User: A single histidine sits among the acidic and hydrophobic side chains of a mostly helical site on my target, a carrier domain-containing protein from Actinomycetes.

The target sequence is: MTSTQSTHSEVFTVVREVVSDILPEVTDIPGHKHLKDLGADSVDRVEIILALMDHFGVQAPMSDFSAVPDVDRLVAFLAERSTR

The starting antibody Fv is: VH: QVQLTESGPGLVAPSQSLSITCTVSGFPFYISELHWVRQPPGKGLEWLVVIRSIGTTHYNSALKSRLSISKDNSKSQVFLKMNSLQTDDTAMYYCARLGRMGYWGQGTTLTVSS VL: DIELTQSPATLSVTPGDSVSLSCRASQSVDNLLHWYQQKSHESPRLLIKYASYRLSGIPSRFSGSGSGTDFTLSINSVETEDFGMYFCQQMASSRKTFGGGTKLEIK

Computed backbone of the complex, before any changes:
């Protein structure tokens, strides 16, 4: 089995691209802000998280993300669990 | 600006094979899942296949034996192949990112006729 | 596969009428149902996602409701630009399906 671990900066790059795709008015994605503080409503946040889980091969219930306080911690959460 | 552009042969004889390319720009291709959907003249939409961002695929079960999908991330392209064409495969073929913002190409017409 | 049955097949109405379009799933899709509009010679356009979430730029006369197996698209005071085909689509299964469509036409 060949497993590829994603680095923090690689994960942040993908997170930035997914967020900008779903929230096209957002051009700056500070790591210390929660997605809701970037203007993401609950549907936007679900779509962002689902796209990230699909890309990184993460299998986790949506509820595991409810305590994630900002983009930096989202990146760390994904990097820890990425199978890509 | 978002673009999905389908390119295909237009007219094909029965029993031949179809190859259609979708070229994507304006959204991040490598993190997106792409779908093929067809629409026979005057009829509804029939979903054909998806290729997910990580490369896994799911096919319409009725057409699975005749379909294959692949992609090239470096060119932002998705490819559909369909074998053993019949006249009832005549349709508009769309490339789409279903859900989210619902991006669709303009479609390319395939006519299967002798 | 999850079958989606749309009814009626055709709705003939006068501009200004209010209408409801039905989509019924063969099994629960929770709220994972989308509504598309397709005008003549155009690609489909996403109107409503997740049963009731109207996309930005879609007129407020469009609304969606339902969950599980029974879904409704409502158009309050139909305008001439609204005539065309309407499709529901489920996203609950990895193999997507569309309903057969409802044609909204002028009486």
């Amino acid at each position: 089995m060949t497993s590829t671990q994603s680095t923090h900066s690689e994960v942040f790059t993908v997170v930035r691209e997914v967020v900008s795709d779903i929230l096209p008015e957002v051009t700056d994605i500070p790591g210390h802000k929660h997605l809701k503080d970037l203007g993401a409503d609950s549907v936007d946040r679900v779509e962002i998280i689902l796209a990230l889980m699909d890309h990184f091969g993460v299998q986790a219930p949506m509820s595991d993300f409810s305590a994630v306080p900002d983009v930096d911690r989202l990146v760390a959460f994904l990097a820890e669990r990425s199978t890509r | 600006q978002v673009q999905l552009t389908e390119s295909g042969p237009g007219l094909v004889a029965p029993s031949q094979s179809l190859s259609i390319t979708c070229t994507v720009s304006g959204f991040p291709f490598y993190i997106s899942e792409l779908h093929w959907v067809r629409q026979p003249p005057g009829k509804g939409l029939e979903w054909l296949v998806v290729i997910r961002s990580i490369g896994t695929t799911h096919y319409n079960s009725a057409l699975k034996s005749r379909l294959s999908i692949s992609k090239d991330n470096s060119k932002s392209q998705v490819f559909l192949k369909m074998n053993s064409l019949q006249t009832d495969d005549t349709a508009m073929y769309y490339c789409a990112r279903l859900g989210r913002m619902g991006y669709w190409g303009q479609g390319t017409t395939l006519t299967v006729s002798s | 596969d999850i079958e989606l049955t749309q009814s009626p097949a055709t709705l003939s109405v006068t501009p200004g009428d209010s209408v409801s379009l039905s989509c019924r799933a063969s099994q629960s899709v929770d709220n994972l149902l989308h509504w598309y509009q397709q005008k003549s010679h155009e690609s489909p356009r996403l109107l409503i996602k997740y049963a009731s979430y109207r996309l930005s730029g879609i007129p407020s006369r469009f609304s969606g409701s339902g969950s599980g197996t029974d879904f409704t698209l409502s158009i309050n005071s139909v305008e001439t630009e609204d005539f065309g085909m309407y499709f529901c689509q489920q996203m609950a299964s990895s193999r997507k399906t569309f309903g057969g469509g409802t044609k909204l036409e002028i009486k």

How do they meet?

Reply: Every structure and effect here is a prediction, with no binding measurements behind it. Numbering runs sequentially along each chain, without an antibody scheme.

That histidine, target H55, lies against heavy Y30, I31 and I54. Nearby acids pair with basic antibody residues: target D21 with heavy R97 and R100, target D54 with heavy R52, and target E47 with light K49. Each mutant is compared with the reference, the best design so far, beginning with this Fv.

User: What do heavy Y30D, heavy R52V and light K49Q do together?

Reply: Predicted affinity falls sharply. In the reference, heavy Y30 in CDR-H1 rests against target V14, E17 and H55 and hydrogen-bonds to E17, while heavy R52 and light K49 form their salt bridges. The mutant has no reliable pose. Removing positive charges and adding an acid near target E17 plausibly suits this surface poorly, but no single swap can be blamed.

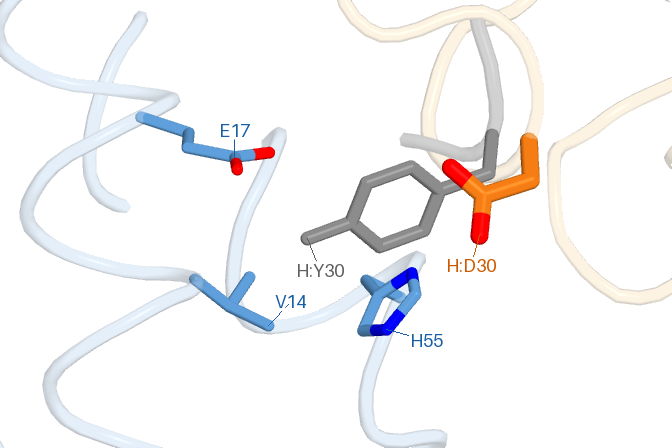
Heavy Y30D is overlaid on the reference pose near target V14, E17 and H55, with the old side chain gray, the new one orange and target residues blue. Here and below, any dashes link polar atoms that lie close in one sampled model; only those that persist from model to model count as bonds in the text.

User: And heavy Y30S alone?

Reply: It is predicted to be tolerated, with no clear gain, so the reference stays. Serine only grazes target E17 and H55, and light Y53 also loses its packing against target D41. The heavy Y30 ring appears dispensable despite its contacts.

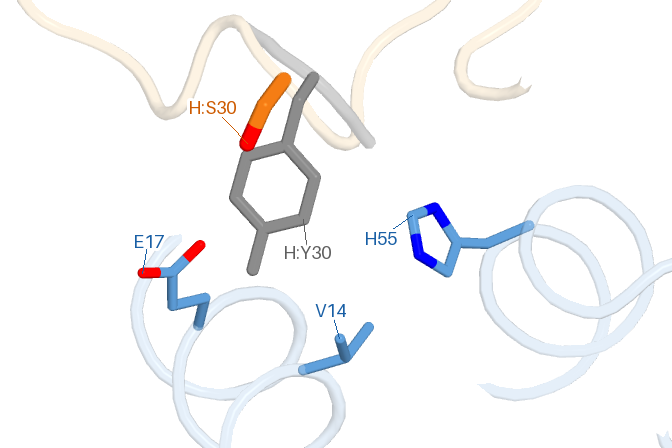
Heavy Y30S is shown with target V14, E17 and H55.

User: What about its neighbor, with heavy I31V?

Reply: Predicted affinity is essentially unchanged, and the swap is not kept. Isoleucine reaches target E17, V18 and H55; the shorter valine keeps only V18, and heavy Y30 loses its hydrogen bond to target E17. Hydrophobic contact with target V18 may be enough here.

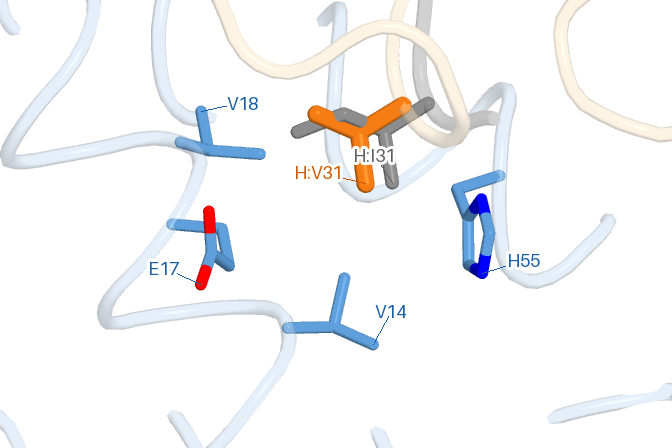
Heavy I31V appears beside target V14, E17, V18 and H55.

User: How does a mutant with heavy F27M, P28G and S53M fare?

Reply: It is predicted to destabilize the complex greatly. In the reference, heavy F27 skims target D21, heavy P28 lies against target E17 and D21, and heavy S53 in CDR-H2 hydrogen-bonds to target D54. The new contacts cannot be placed reliably. Glycine might loosen CDR-H1, or methionine might crowd the serine's spot, but these effects cannot be separated.

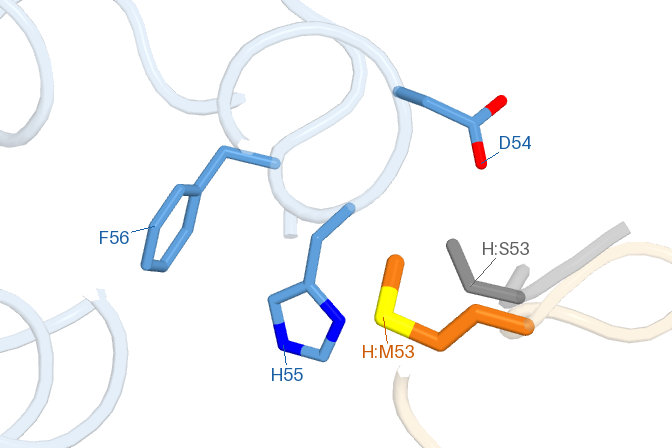
Heavy S53M is overlaid on the reference pose near target D54, H55 and F56.

User: What happens with heavy R97L in CDR-H3?

Reply: This swap is predicted to weaken binding severely. Leucine cannot replace the arginine's salt bridge to target D21, and no dependable bound arrangement emerges. As nothing else is swapped, that charge pairing looks like an anchor.

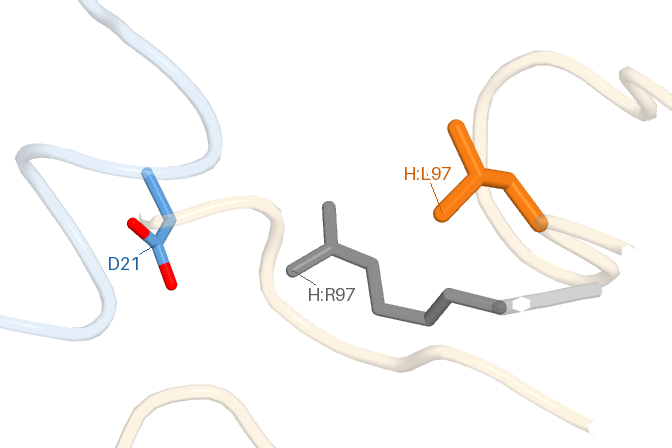
Heavy R97L is shown with target D21.

User: And heavy S53T?

Reply: Predicted affinity holds about level, leaving the reference in place. Threonine retains a hydroxyl and the hydrogen bond to target D54, and its extra methyl group seems to fit without adding anything.

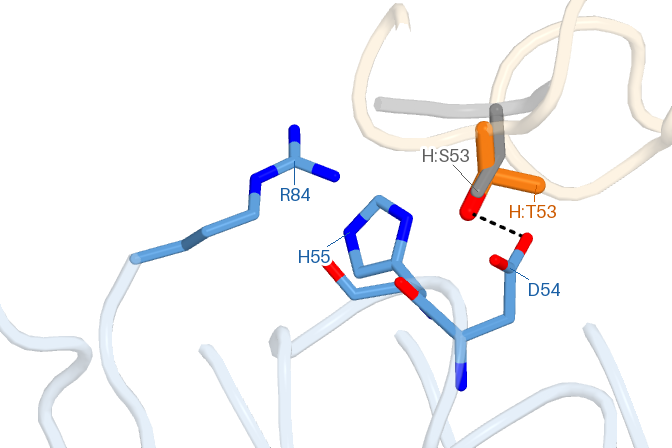
Heavy S53T appears with target D54, H55 and R84.

User: What does heavy I54G do?

Reply: Predicted affinity rises, and this mutant becomes the reference. Isoleucine in CDR-H2 presses against target H55 and R84, whereas glycine only brushes those residues and D54. The gains are next door: heavy R52 now packs against target D54, and heavy S53 makes a backbone hydrogen bond to it, although heavy P28 loses contact with target E17. Less bulk or more backbone freedom may let the loop settle better against the helix.

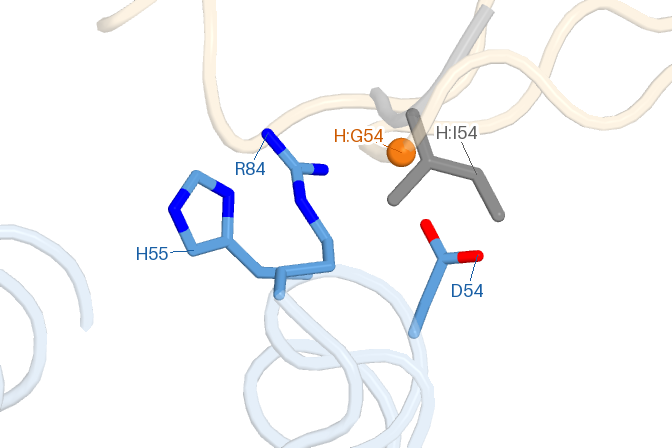
Heavy I54G is shown beside target D54, H55 and R84.

User: On that background, what about heavy S53A with light Y50K?

Reply: The pair is predicted to be very damaging. In the new reference, heavy S53 also touches and hydrogen-bonds to target H55. Light Y50 in CDR-L2 lies against target V43 and E47 and hydrogen-bonds to E47. The mutant's placement is uncertain, but it lacks both hydroxyls and the ring, any of which could matter. Extra positive charge does not appear to make up for them.

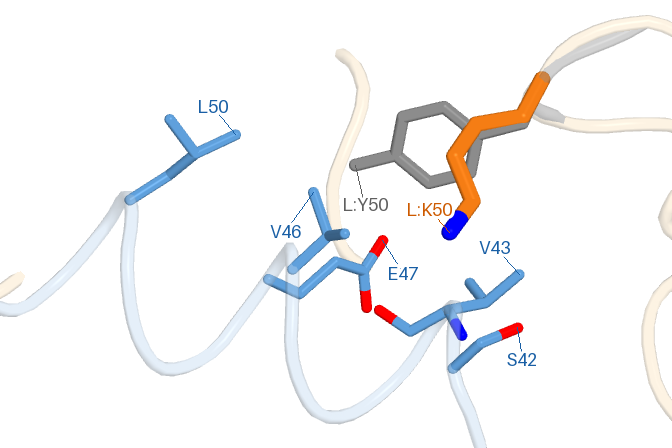
Light Y50K is overlaid on the reference pose near target S42, V43, V46, E47 and L50.

User: How about heavy R100N?

Reply: Predicted affinity falls steeply. This CDR-H3 arginine forms a salt bridge with target D21, leans on target I22 and makes a backbone hydrogen bond to target E47. Asparagine yields no trustworthy pose. Being short and neutral, it probably supplies neither the reach nor the charge.

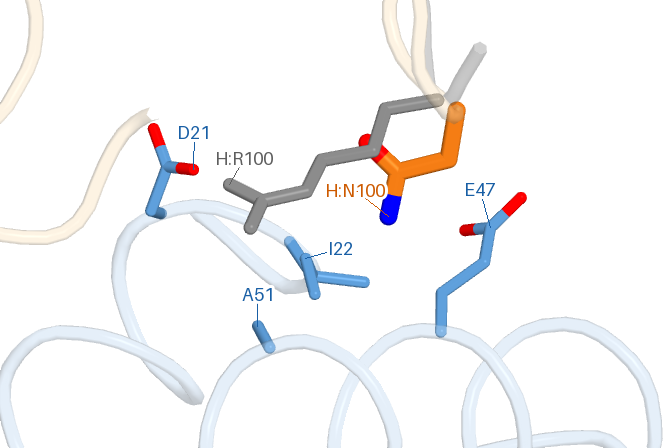
Heavy R100N appears with target D21, I22, E47 and A51.

User: What comes of heavy F27D plus light Y53F?

Reply: Together they are predicted to weaken binding greatly, and the bound geometry is unresolved. Heavy F27 only skims target D21, but aspartate there could repel it or disturb the loop. Light Y53 in CDR-L2 contacts target D41 and V43, and phenylalanine lacks the hydroxyl for its hydrogen bond to D41. Either swap could be responsible.

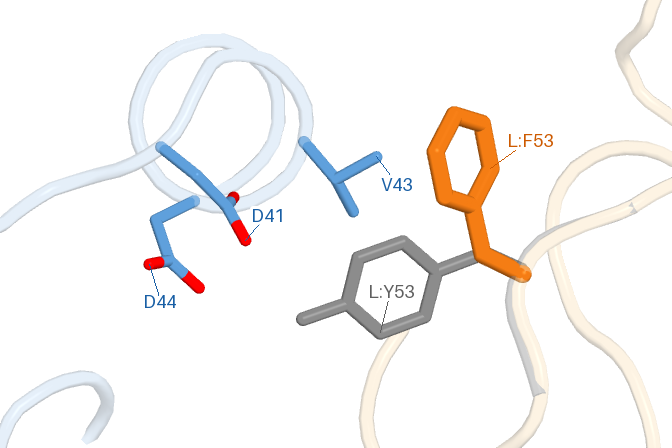
Light Y53F is overlaid on the reference pose near target D41, V43 and D44.

User: And heavy I31V, heavy G99P and light Y53L?

Reply: This combination is predicted to destabilize the complex severely, leaving no credible pose. In the reference, heavy I31 touches target E17 and V18, while heavy G99 has no consistent target contact. Since the valine is tolerated in the starting design, suspicion leans toward the other swaps. Proline could distort CDR-H3 between its arginines, and leucine removes the ring and hydroxyl facing target D41 and V43.

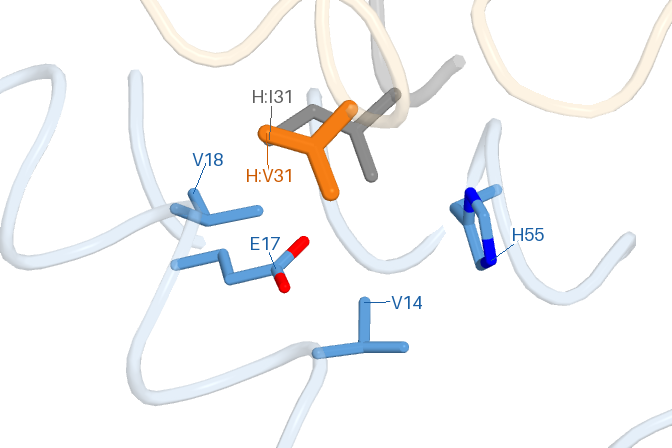
Heavy I31V is shown near target V14, E17, V18 and H55.

User: What about heavy R52L with light M91S and R95V?

Reply: Predicted affinity rises substantially, and all three swaps enter the reference. Heavy L52 still rests against target D54 but gives up the salt bridge. The hydrogen bond from heavy Y30 to target E17 also goes, as does the backbone one from heavy S53 to target D54. Neither light position, both in CDR-L3, contacts the target steadily before or after. The contacts do not explain this gain, and the credit belongs to the set.

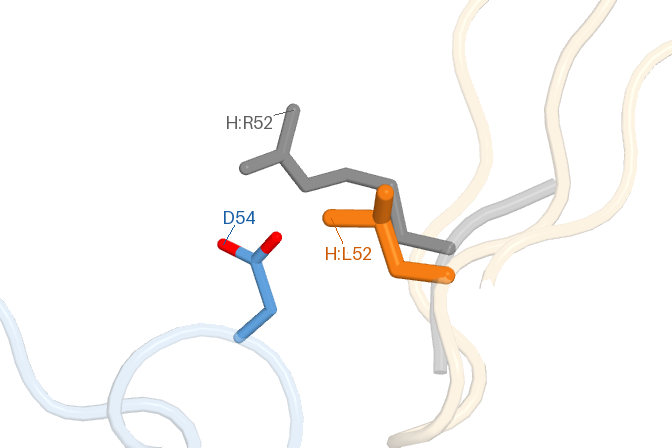
Heavy R52L appears beside target D54.

User: How do heavy E33S and M101E fare?

Reply: They are predicted to strengthen binding, and both are carried forward. Heavy E33 in CDR-H1 has no steady contact in the reference, though it sits near the like-charged target D54 in the starting design. Serine hydrogen-bonds to that aspartate, plausibly turning repulsion into attraction. Light Y50 also gains contact with target V46, while light Y53 loses its hydrogen bond to target D41. Heavy position 101 in CDR-H3 has no lasting target contact either way, but could contribute indirectly.

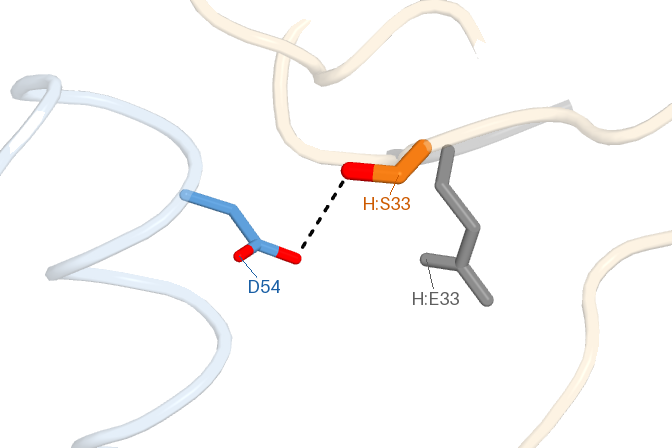
Heavy E33S is shown with target D54.

User: What happens with heavy I31V and L52Y?

Reply: The mutant is predicted to be strongly damaging, so the reference stands. Valine keeps the isoleucine's contacts with target E17 and V18, and tyrosine lies against target D54 as leucine does. However, heavy S33 loses its hydrogen bond to target D54, and heavy S53 loses its bond to the backbone of target H55. The bulky ring may displace these serines, although its effect is not isolated.

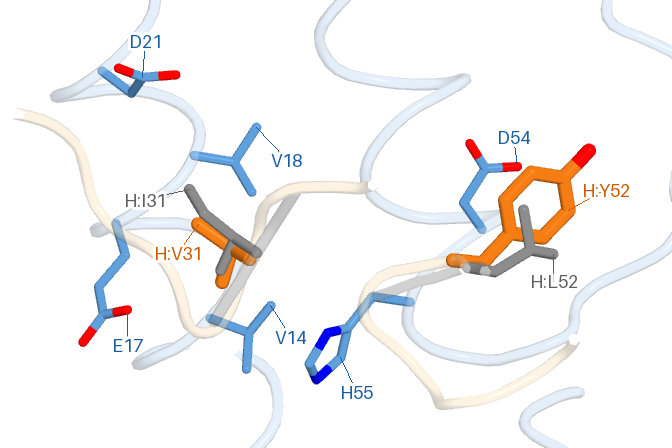
Heavy I31V and L52Y appear with target V14, E17, V18, D21, D54 and H55.

User: And heavy R100P?

Reply: Predicted affinity falls far below that of the reference. The arginine pairs with target D21, packs against target I22 and E47, and makes a backbone hydrogen bond to E47. Proline lacks the charge, the reach and a backbone NH, and gives no reliable pose. Since asparagine also fares badly, losing the arginine side chain is the simplest inference.

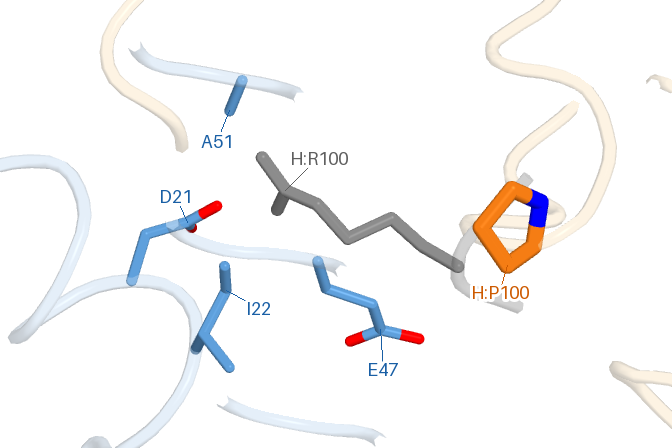
Heavy R100P is shown near target D21, I22, E47 and A51.

User: Which design is best overall?

Reply: It is the one carrying heavy E33S, R52L, I54G and M101E with light M91S and R95V. Its predicted affinity is far above that of the start, and its interface is modelled with confidence.

Its sequence is: VH: QVQLTESGPGLVAPSQSLSITCTVSGFPFYISSLHWVRQPPGKGLEWLVVILSGGTTHYNSALKSRLSISKDNSKSQVFLKMNSLQTDDTAMYYCARLGREGYWGQGTTLTVSS VL: DIELTQSPATLSVTPGDSVSLSCRASQSVDNLLHWYQQKSHESPRLLIKYASYRLSGIPSRFSGSGSGTDFTLSINSVETEDFGMYFCQQSASSVKTFGGGTKLEIK

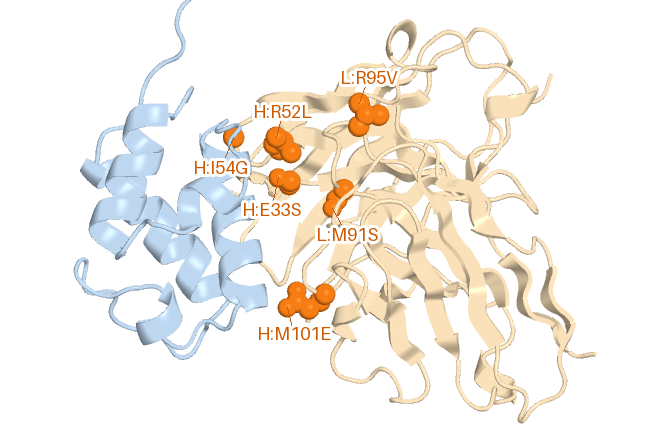
The whole final complex is shown with the target pale blue, the binder pale orange and the side chains that differ from the start as orange spheres.

User: What does this target want from a binder?

Reply: The predictions most clearly favor arginines at heavy 97 and 100, facing target D21. Around target E47 and V43, they favor keeping lysine at light 49 and tyrosines at light 50 and 53, though that evidence comes only from combined swaps.

Near target D54, H55 and R84, they favor modest side chains: serine at heavy 33, a small hydroxyl-bearing residue at heavy 53, and glycine at heavy 54, whose backbone ends up hydrogen-bonded to target R84. Leucine serves at heavy 52 alongside light S91 and V95, so that salt bridge appears optional. Heavy 31 suits a branched hydrophobic residue against target V18, and heavy 30 accepts tyrosine or serine in the starting design.

The predictions argue against replacing either CDR-H3 arginine. More tentatively, they disfavor acids near target E17 and D21, tyrosine at heavy 52, methionine at heavy 53 and proline within CDR-H3.